# Reshaping an antibody interface with AF_0905

The target was UPF0292 protein AF_0905 from Archaeoglobus fulgidus.

Target sequence: MEDYKPFFEAIDELKEKSENGWVVVVEGKKDVRSLRAIGVSGEIVVFTGYASTADTLKDRKVIILTDSDAKGMEIEKGLVEALKTYGKIPDVEIKRKIFSNVRKEISKVEEISAFYEKISGIEL

Starting antibody Fv: VH: EVQLVQSGAEVKKPGSSVKVSCKASGGTFSDYAISWVRQAPGQGLEWMGRIIPIFGDANYAQKFQGRVTITADESTSTAYMELSSLRSEDTAVYYCARESYYRDSGYYFDYWGQGTLVTVSS VL: NFMLTQPHSVSESPGKTVTISCTRSSGSIADNYVKWYQQRPGSAPTTVIYEDNQRPSGVPDRFSGSIDSSSNSASLTISGLKTEDEADYYCQSYDSSTYHWVFGGGTKLTVL

The two are predicted to dock like this:
């Protein structure tokens, strides 16, 4: 049996930061729906481009939660660079914590809610 | 409304270099990646590499590593592809293409330049 | 490092349906989204399918895409063929191991 405690702790950290004004950046609407289903209640912004997204977020606390695959890592890297020009350092560690112990099972943010329901037994 | 306009056709000798430009208009240049794709006569599309202008790093297909340099100038909304040590097999149409991200749609090349014919002959 | 294999050519009559395959040589076709491009002679390519089965605005619904994990392939299906559909078609996917785009070899569609 896999120990999913770190996954749940990372989800709890995500939810707490979201409640405390951190804006979560995702790749698409399916990701938004997945995060809402697990109780992420704060602002979620869908990535629309590096410069435009960074300009929207330049005065905000930011969590980058793109997919744990090559394309998601490219978006993360580029958005970190774009936010750097405004002196902002986004949180990229919550994504690492979420996927580090479950990467063999899921790699996309849109998969989180179904996986959460599966391993917790909680209907969402 | 979005357009990618490339520099004109070129005739080059083997061993020389070519630099093709791709000027973007009608969008926010720093929002996207720009890829370069070539097509030899009668052949298929071949991806060469890409750049994300906001941070200036480029990735290159292994086949072109060491011969291709892709750069971008945000102030002029222009990407460049330079291919060195030209050979006759480098004769092709060279395209730039914008990699767009659409909400819930993913990534694809949504706009292509008109193509630039580069002919390498002695 | 994988390849995408397409038939070299296909042909069919106007009004009929054609399917163009795109088979991935290693790794799973489902690992990355597949895109399809149309290229008419003398023109730059344009997108007809992205995210396996989505159409950009302006692409008719007679163009459809699908994934078949058992044959490790993607397919572009064009129903109600019109003479204007005569073109070259390319599939494309992302190679996560190299962070590179990969094109299929292309398929010439002839509408007889």
């Amino acid at each position: 049996m896999e120990d999913y405690k770190p996954f749940f702790e990372a989800i709890d950290e995500l939810k707490e930061k979201s409640e405390n004004g951190w804006v979560v950046v995702v790749e698409g609407k399916k990701d938004v729906r997945s995060l809402r289903a697990i109780g992420v209640s704060g602002e979620i912004v869908v990535f629309t481009g590096y410069a435009s997204t960074a300009d929207t977020l330049k005065d905000r606390k930011v969590i980058i939660l793109t997919d744990s695959d090559a394309k998601g890592m490219e978006i993360e890297k580029g958005l970190v660079e774009a936010l750097k020009t405004y002196g902002k350092i986004p949180d990229v560690e919550i994504k690492r914590k979420i996927f580090s112990n479950v990467r063999k099972e899921i790699s996309k943010v849109e998969e989180i809610s179904a996986f959460y329901e599966k391993i917790s037994g909680i209907e969402l | 409304e979005v357009q990618l306009v490339q520099s004109g056709a070129e005739v080059k000798k083997p061993g020389s270099s070519v630099k093709v430009s791709c000027k973007a208009s009608g969008g926010t240049f720093s929002d996207y990646a720009i890829s370069w794709v070539r097509q030899a006569p009668g052949q298929g599309l071949e991806w060469m590499g890409r750049i994300i202008p906001i941070f200036g790093d480029a990735n290159y297909a292994q086949k072109f590593q060491g011969r291709v340099t892709i750069t971008a100038d945000e102030s002029t909304s222009t990407a460049y592809m330079e291919l060195s040590s030209l050979r006759s097999e480098d004769t092709a149409v060279y395209y730039c293409a914008r990699e767009s991200y659409y909400r819930d749609s993913g990534y694809y090349f949504d706009y292509w330049g008109q193509g630039t014919l580069v002919t390498v002959s002695s | 490092n994988f390849m995408l294999t397409q038939p070299h050519s296909v042909s069919e009559s106007p009004g009929k349906t054609v399917t163009i395959s795109c088979t991935r040589s290693s790794g799973s076709i489902a690992d990355n989204y597949v895109k399809w491009y149309q290229q008419r002679p003398g023109s730059a390519p344009t997108t007809v399918i992205y995210e396996d089965n989505q159409r950009p605005s302006g692409v008719p619904d007679r163009f459809s895409g699908s994934i078949d994990s058992s044959s490790n392939s993607a397919s572009l299906t064009i129903s109600g063929l019109k003479t204007e559909d005569e073109a070259d078609y390319y599939c494309q996917s992302y190679d996560s191991s190299t962070y590179h785009w990969v094109f299929g070899g292309g398929t010439k569609l002839t509408v007889l």

Every structure and verdict here reflects a computer prediction of the interface, not a laboratory measurement.

## CDR-H3 near target K29

The first design swapped S to G at position 100, R to H at 103 and D to S at 104 in the heavy chain (HC; each chain is numbered sequentially). In a word, the prediction was worse. HC D104 had rested against target G28 and K29, hydrogen-bonding to the latter's backbone, while the other two lacked steady contacts. The mutant could not be placed reliably, leaving the cause uncertain.

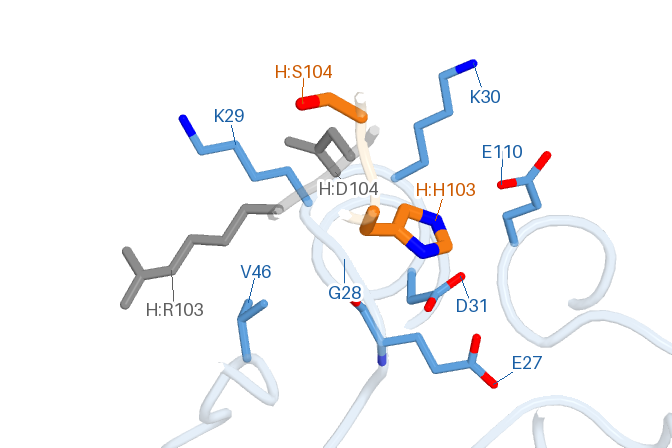
HC R to H at 103 and D to S at 104 near target G28 and K29, with old side chains gray, new ones orange and target residues blue. The close-ups each come from a single predicted structure, whose polar contacts are dashed; the text follows the consensus of the predictions, so the two can differ.

Swapping Y to V at HC position 102 and D to E at 104, again from the start, was a predicted gain for binding and became the running best. The longer E104 kept the bond to target K29's backbone, and HC R103 now lay against target G28. Neither residue at 102 made steady contact, so the contacts explained little.

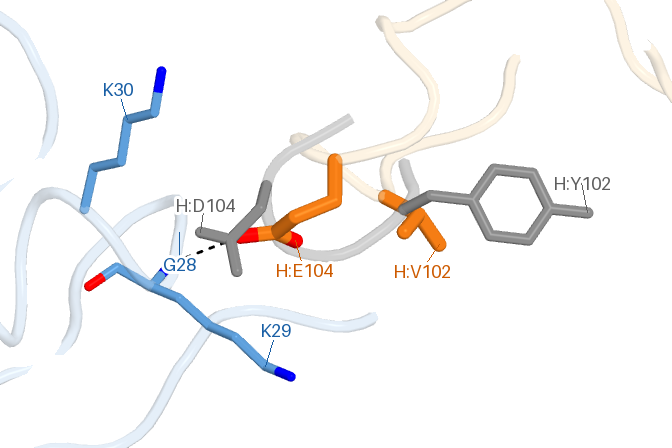
HC D to E at 104 and Y to V at 102, with target G28, K29 and K30.

The next design swapped V to Y at HC position 102, E to G at 104 and S to T at 105. Its predicted classification: strongly affinity-reducing. No dependable binding arrangement emerged. Glycine removed the side chain beside target K29 and may have loosened the loop, but its effect was not isolated.

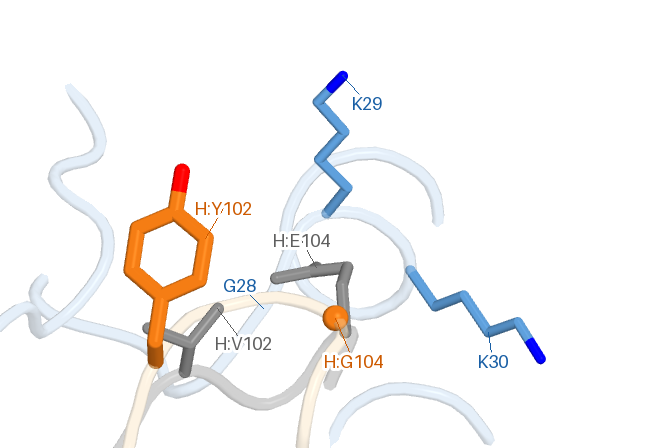
HC E to G at 104 and V to Y at 102, with target G28, K29 and K30.

## Around target Y50 and the K77 helix

For F to Y at HC position 55 with N to D at light chain (LC) position 32, the one-word prediction was neutral, and neither swap was kept. Either ring in CDR-H2 lay along target K77, G78 and E81, suggesting that the hydroxyl added little. LC position 32 had no lasting contact before or after.

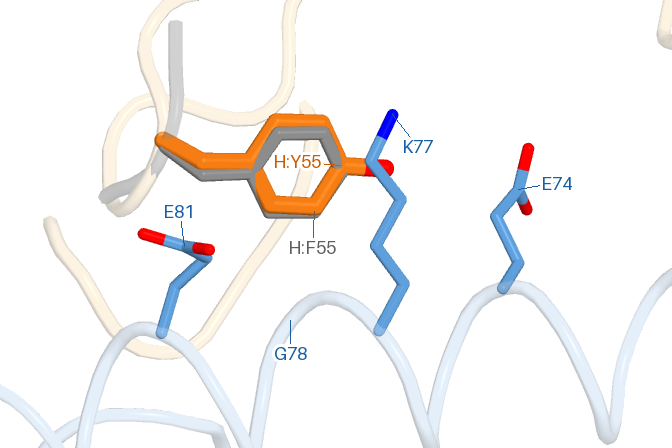
HC F to Y at 55, beside target K77, G78 and E81.

On its own, V to Y at HC position 102 was a loss for predicted binding. Tyrosine reached target T48 and hydrogen-bonded to its backbone. However, HC D57 lost its salt bridge to target K77, HC D31 its packing against target S52, and LC Y99 its contact with target A70. In this background, accommodating the ring may have shifted the antibody at the expense of other loops.

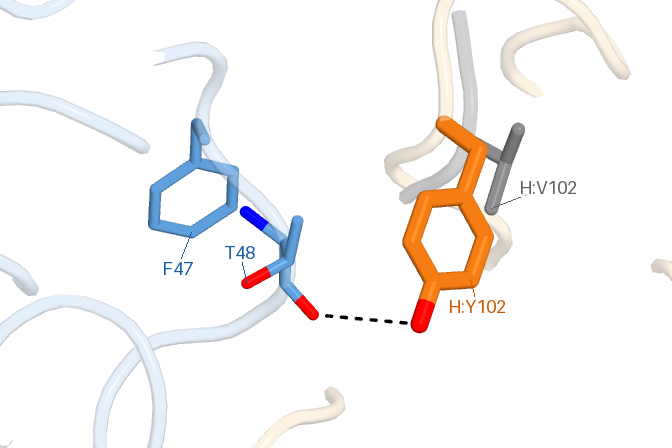
HC V to Y at 102, beside target F47 and T48.

A design pairing T to H at HC position 28 with T to F at LC position 98 was classed by the prediction as strongly affinity-reducing. HC T28 had only grazed target A51 and S52, and LC T98 had no steady partner. Both swaps added bulk, but without a trustworthy complex, crowding remained a guess.

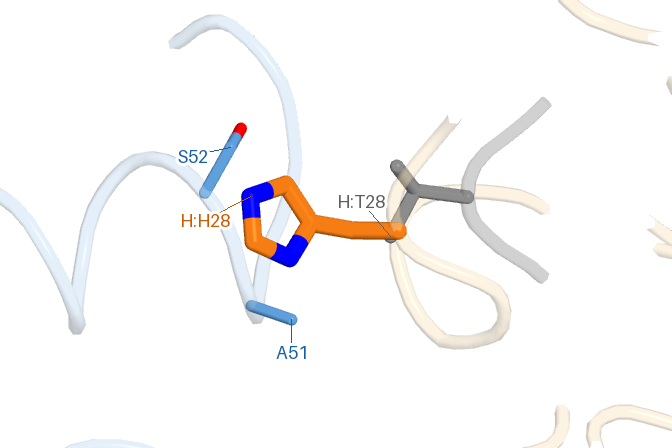
HC T to H at 28, near target A51 and S52.

Four HC swaps came together next: F to Y at position 55, D to E at 57, G to D at 106 and Y to W at 107. In brief, the prediction was far better, and this became the running best. HC Y107 had hydrogen-bonded to target E27 and leaned on K71, whereas W107 lay against target F47 and Y50. HC Y55 stayed on target K77 and E81, HC E57 lacked the earlier salt bridge, and HC D106 found no stable partner. A broad indole plausibly suited the aromatic patch, although no design tested it alone.

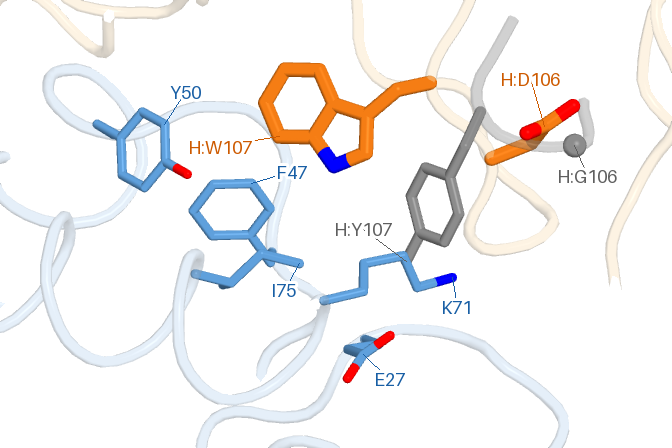
HC Y to W at 107 and G to D at 106, with target E27, F47, Y50 and K71.

## The acidic patch around target E27

Swapping N to Y at HC position 59, S to G at 100 and S to R at 105 was a slight loss for predicted binding. Serine 105 had hydrogen-bonded to target E27's backbone; arginine instead formed salt bridges with target E27, D31, D67 and E110. Its own backbone no longer bonded to target K71, HC position 59 lost a faint contact with target E74, and HC G100 made none. New charge pairs did not guarantee improvement.

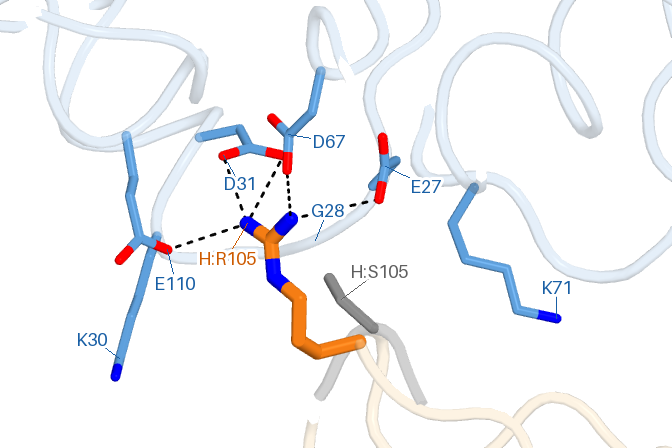
HC S to R at 105, among target E27, D31, D67 and E110.

The single swap of S to R at HC position 105 received a computed classification of affinity-neutral and was not kept. Arginine made the same salt bridges and retained the backbone bond to target K71, but sat near that lysine's positive charge. Repulsion and the cost of stripping water from charged groups may have offset the attraction.

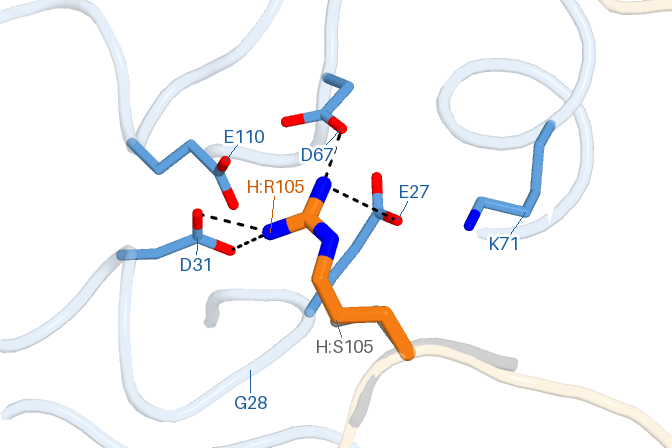
HC S to R at 105, with target E27, D67, K71 and E110.

Summed up in a word, G to Y at HC position 27 plus S to R at 105 was predicted to be worse. HC Y27, like the glycine, made no consistent contact, while R105 formed no salt bridges and approached the positive target K30. Since arginine alone was neutral, tyrosine was the likely burden, perhaps by reshaping CDR-H1.

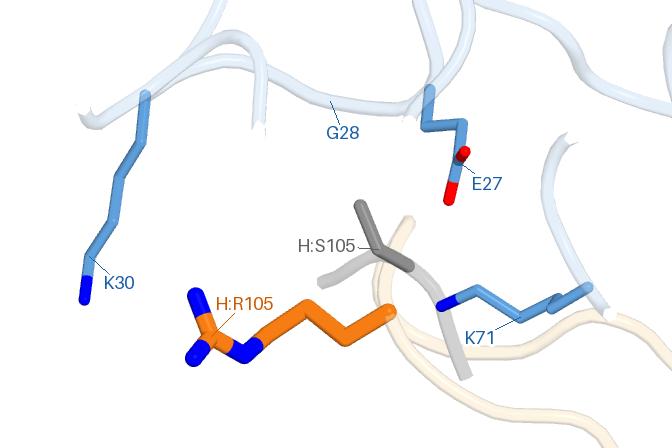
HC S to R at 105, with target E27, K30 and K71.

Combining R to S at HC position 103 with S to R at 105 was binding-neutral in the prediction, leaving the running best unchanged. HC R103 had merely brushed target G28 and K29, so serine probably sacrificed little. HC R105 paired with target E110 but also lay near the like charge of K30.

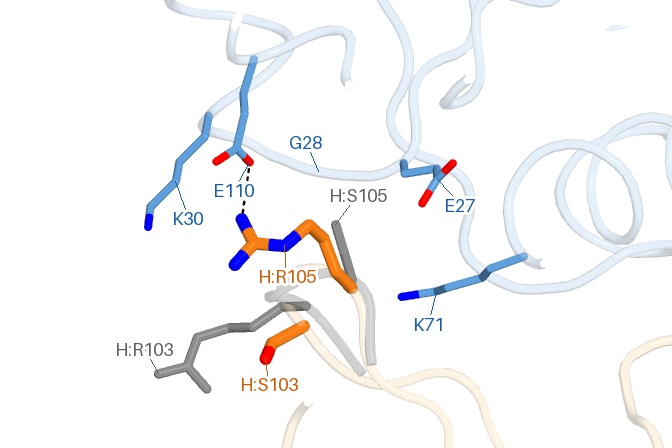
HC S to R at 105 and R to S at 103, with target E27, K30 and E110.

Another design swapped A to H at HC position 33, V to Y at 102 and S to R at 105. Its predicted classification: affinity-neutral, so it was not carried forward. Unlike alanine, H33 reached target Y50, packing against it and forming a hydrogen bond. But HC Y102 found no steady partner, R105 only skimmed target E27 and K71, and CDR-H1 lost backbone-to-backbone bonds with target Y50 and A51. These changes may have cancelled out.

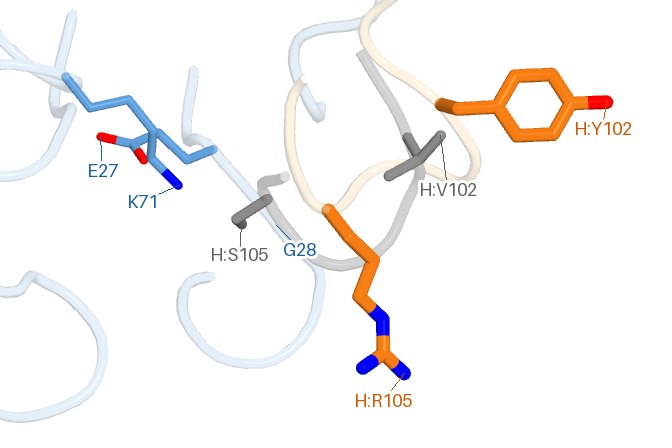
HC S to R at 105 and V to Y at 102, with target E27, G28 and K71.

For A to H at HC position 33, S to R at HC 105 and T to L at LC 98, the prediction in short was slightly better, making this the running best. HC H33 again engaged target Y50, and the same backbone bonds were lost, but R105 now bridged to target E27, D67 and E110. HC E57 also paired with target K77. LC L98 gave up threonine's marginal contact with target A70. The small gain could not be assigned to one swap.

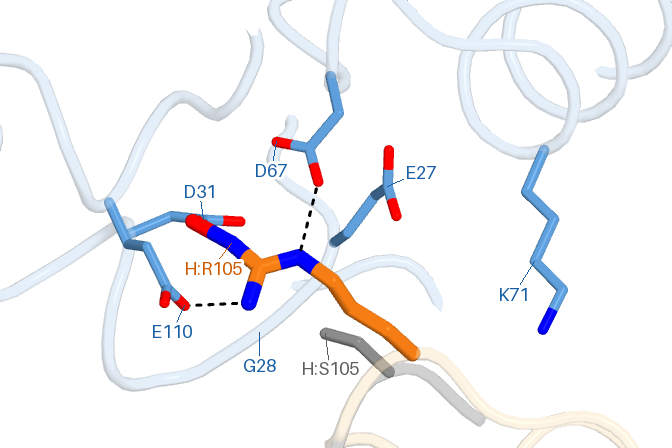
HC S to R at 105, with target E27, D67 and E110.

## CDR-H2 near target A82

Swapping S to E at HC position 30, I to H at HC 54 and S to M at LC 96 was a large loss for predicted binding. HC I54 had nestled against target Y50, G78 and A82. Histidine left the first two, lying against E81 and A82 and bonding to the latter's backbone. HC E30 remained peripheral, LC M96 reached target K71, and HC E57 lost its salt bridge. Losing isoleucine's nonpolar fit was a plausible but untested cause.

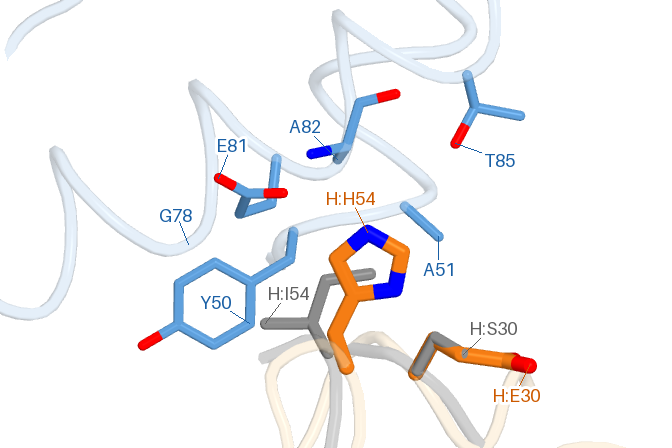
HC I to H at 54 and S to E at 30, with target Y50, G78, E81 and A82.

## The whole interface

The best design overall carried HC H33, Y55, E57, V102, E104, R105, D106 and W107, plus LC L98. It was predicted to bind far better than the start, with a confidently modelled interface.

Final sequence: VH: EVQLVQSGAEVKKPGSSVKVSCKASGGTFSDYHISWVRQAPGQGLEWMGRIIPIYGEANYAQKFQGRVTITADESTSTAYMELSSLRSEDTAVYYCARESYVRERDWYFDYWGQGTLVTVSS VL: NFMLTQPHSVSESPGKTVTISCTRSSGSIADNYVKWYQQRPGSAPTTVIYEDNQRPSGVPDRFSGSIDSSSNSASLTISGLKTEDEADYYCQSYDSSLYHWVFGGGTKLTVL

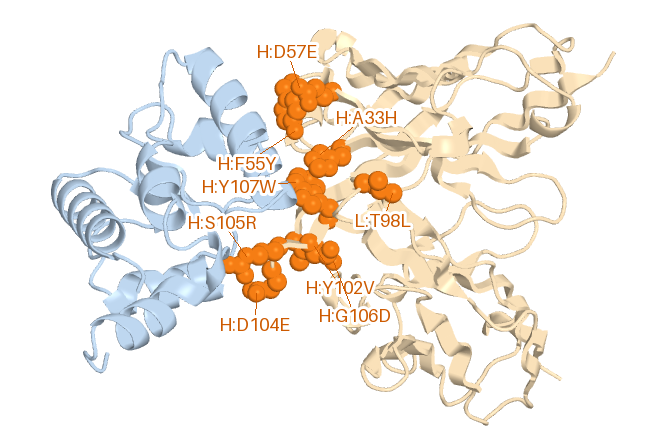
The final complex, with the target pale blue, the antibody pale orange and changed side chains as orange spheres.

The predictions favored aromatic and nonpolar cover for target F47 and Y50, supplied by HC H33, I52, I54, Y101 and W107, with HC D31 hydrogen-bonding to the target backbone from Y50 to S52. Along the helix from target A70 to A82, they favored rings at HC 55, LC 94 and LC 99, plus complementary charges: HC R50 for target E74 and an acid at HC 57 for target K77. Arginine at HC 105 matched the acidic patch but offered no predicted gain alone.

They also favored keeping an acidic residue at HC 104 and, less firmly, valine over tyrosine at HC 102. Bulky rings at HC 27, HC 28 or LC 98 and histidine at HC 54 looked worth avoiding, although each appeared only alongside other swaps.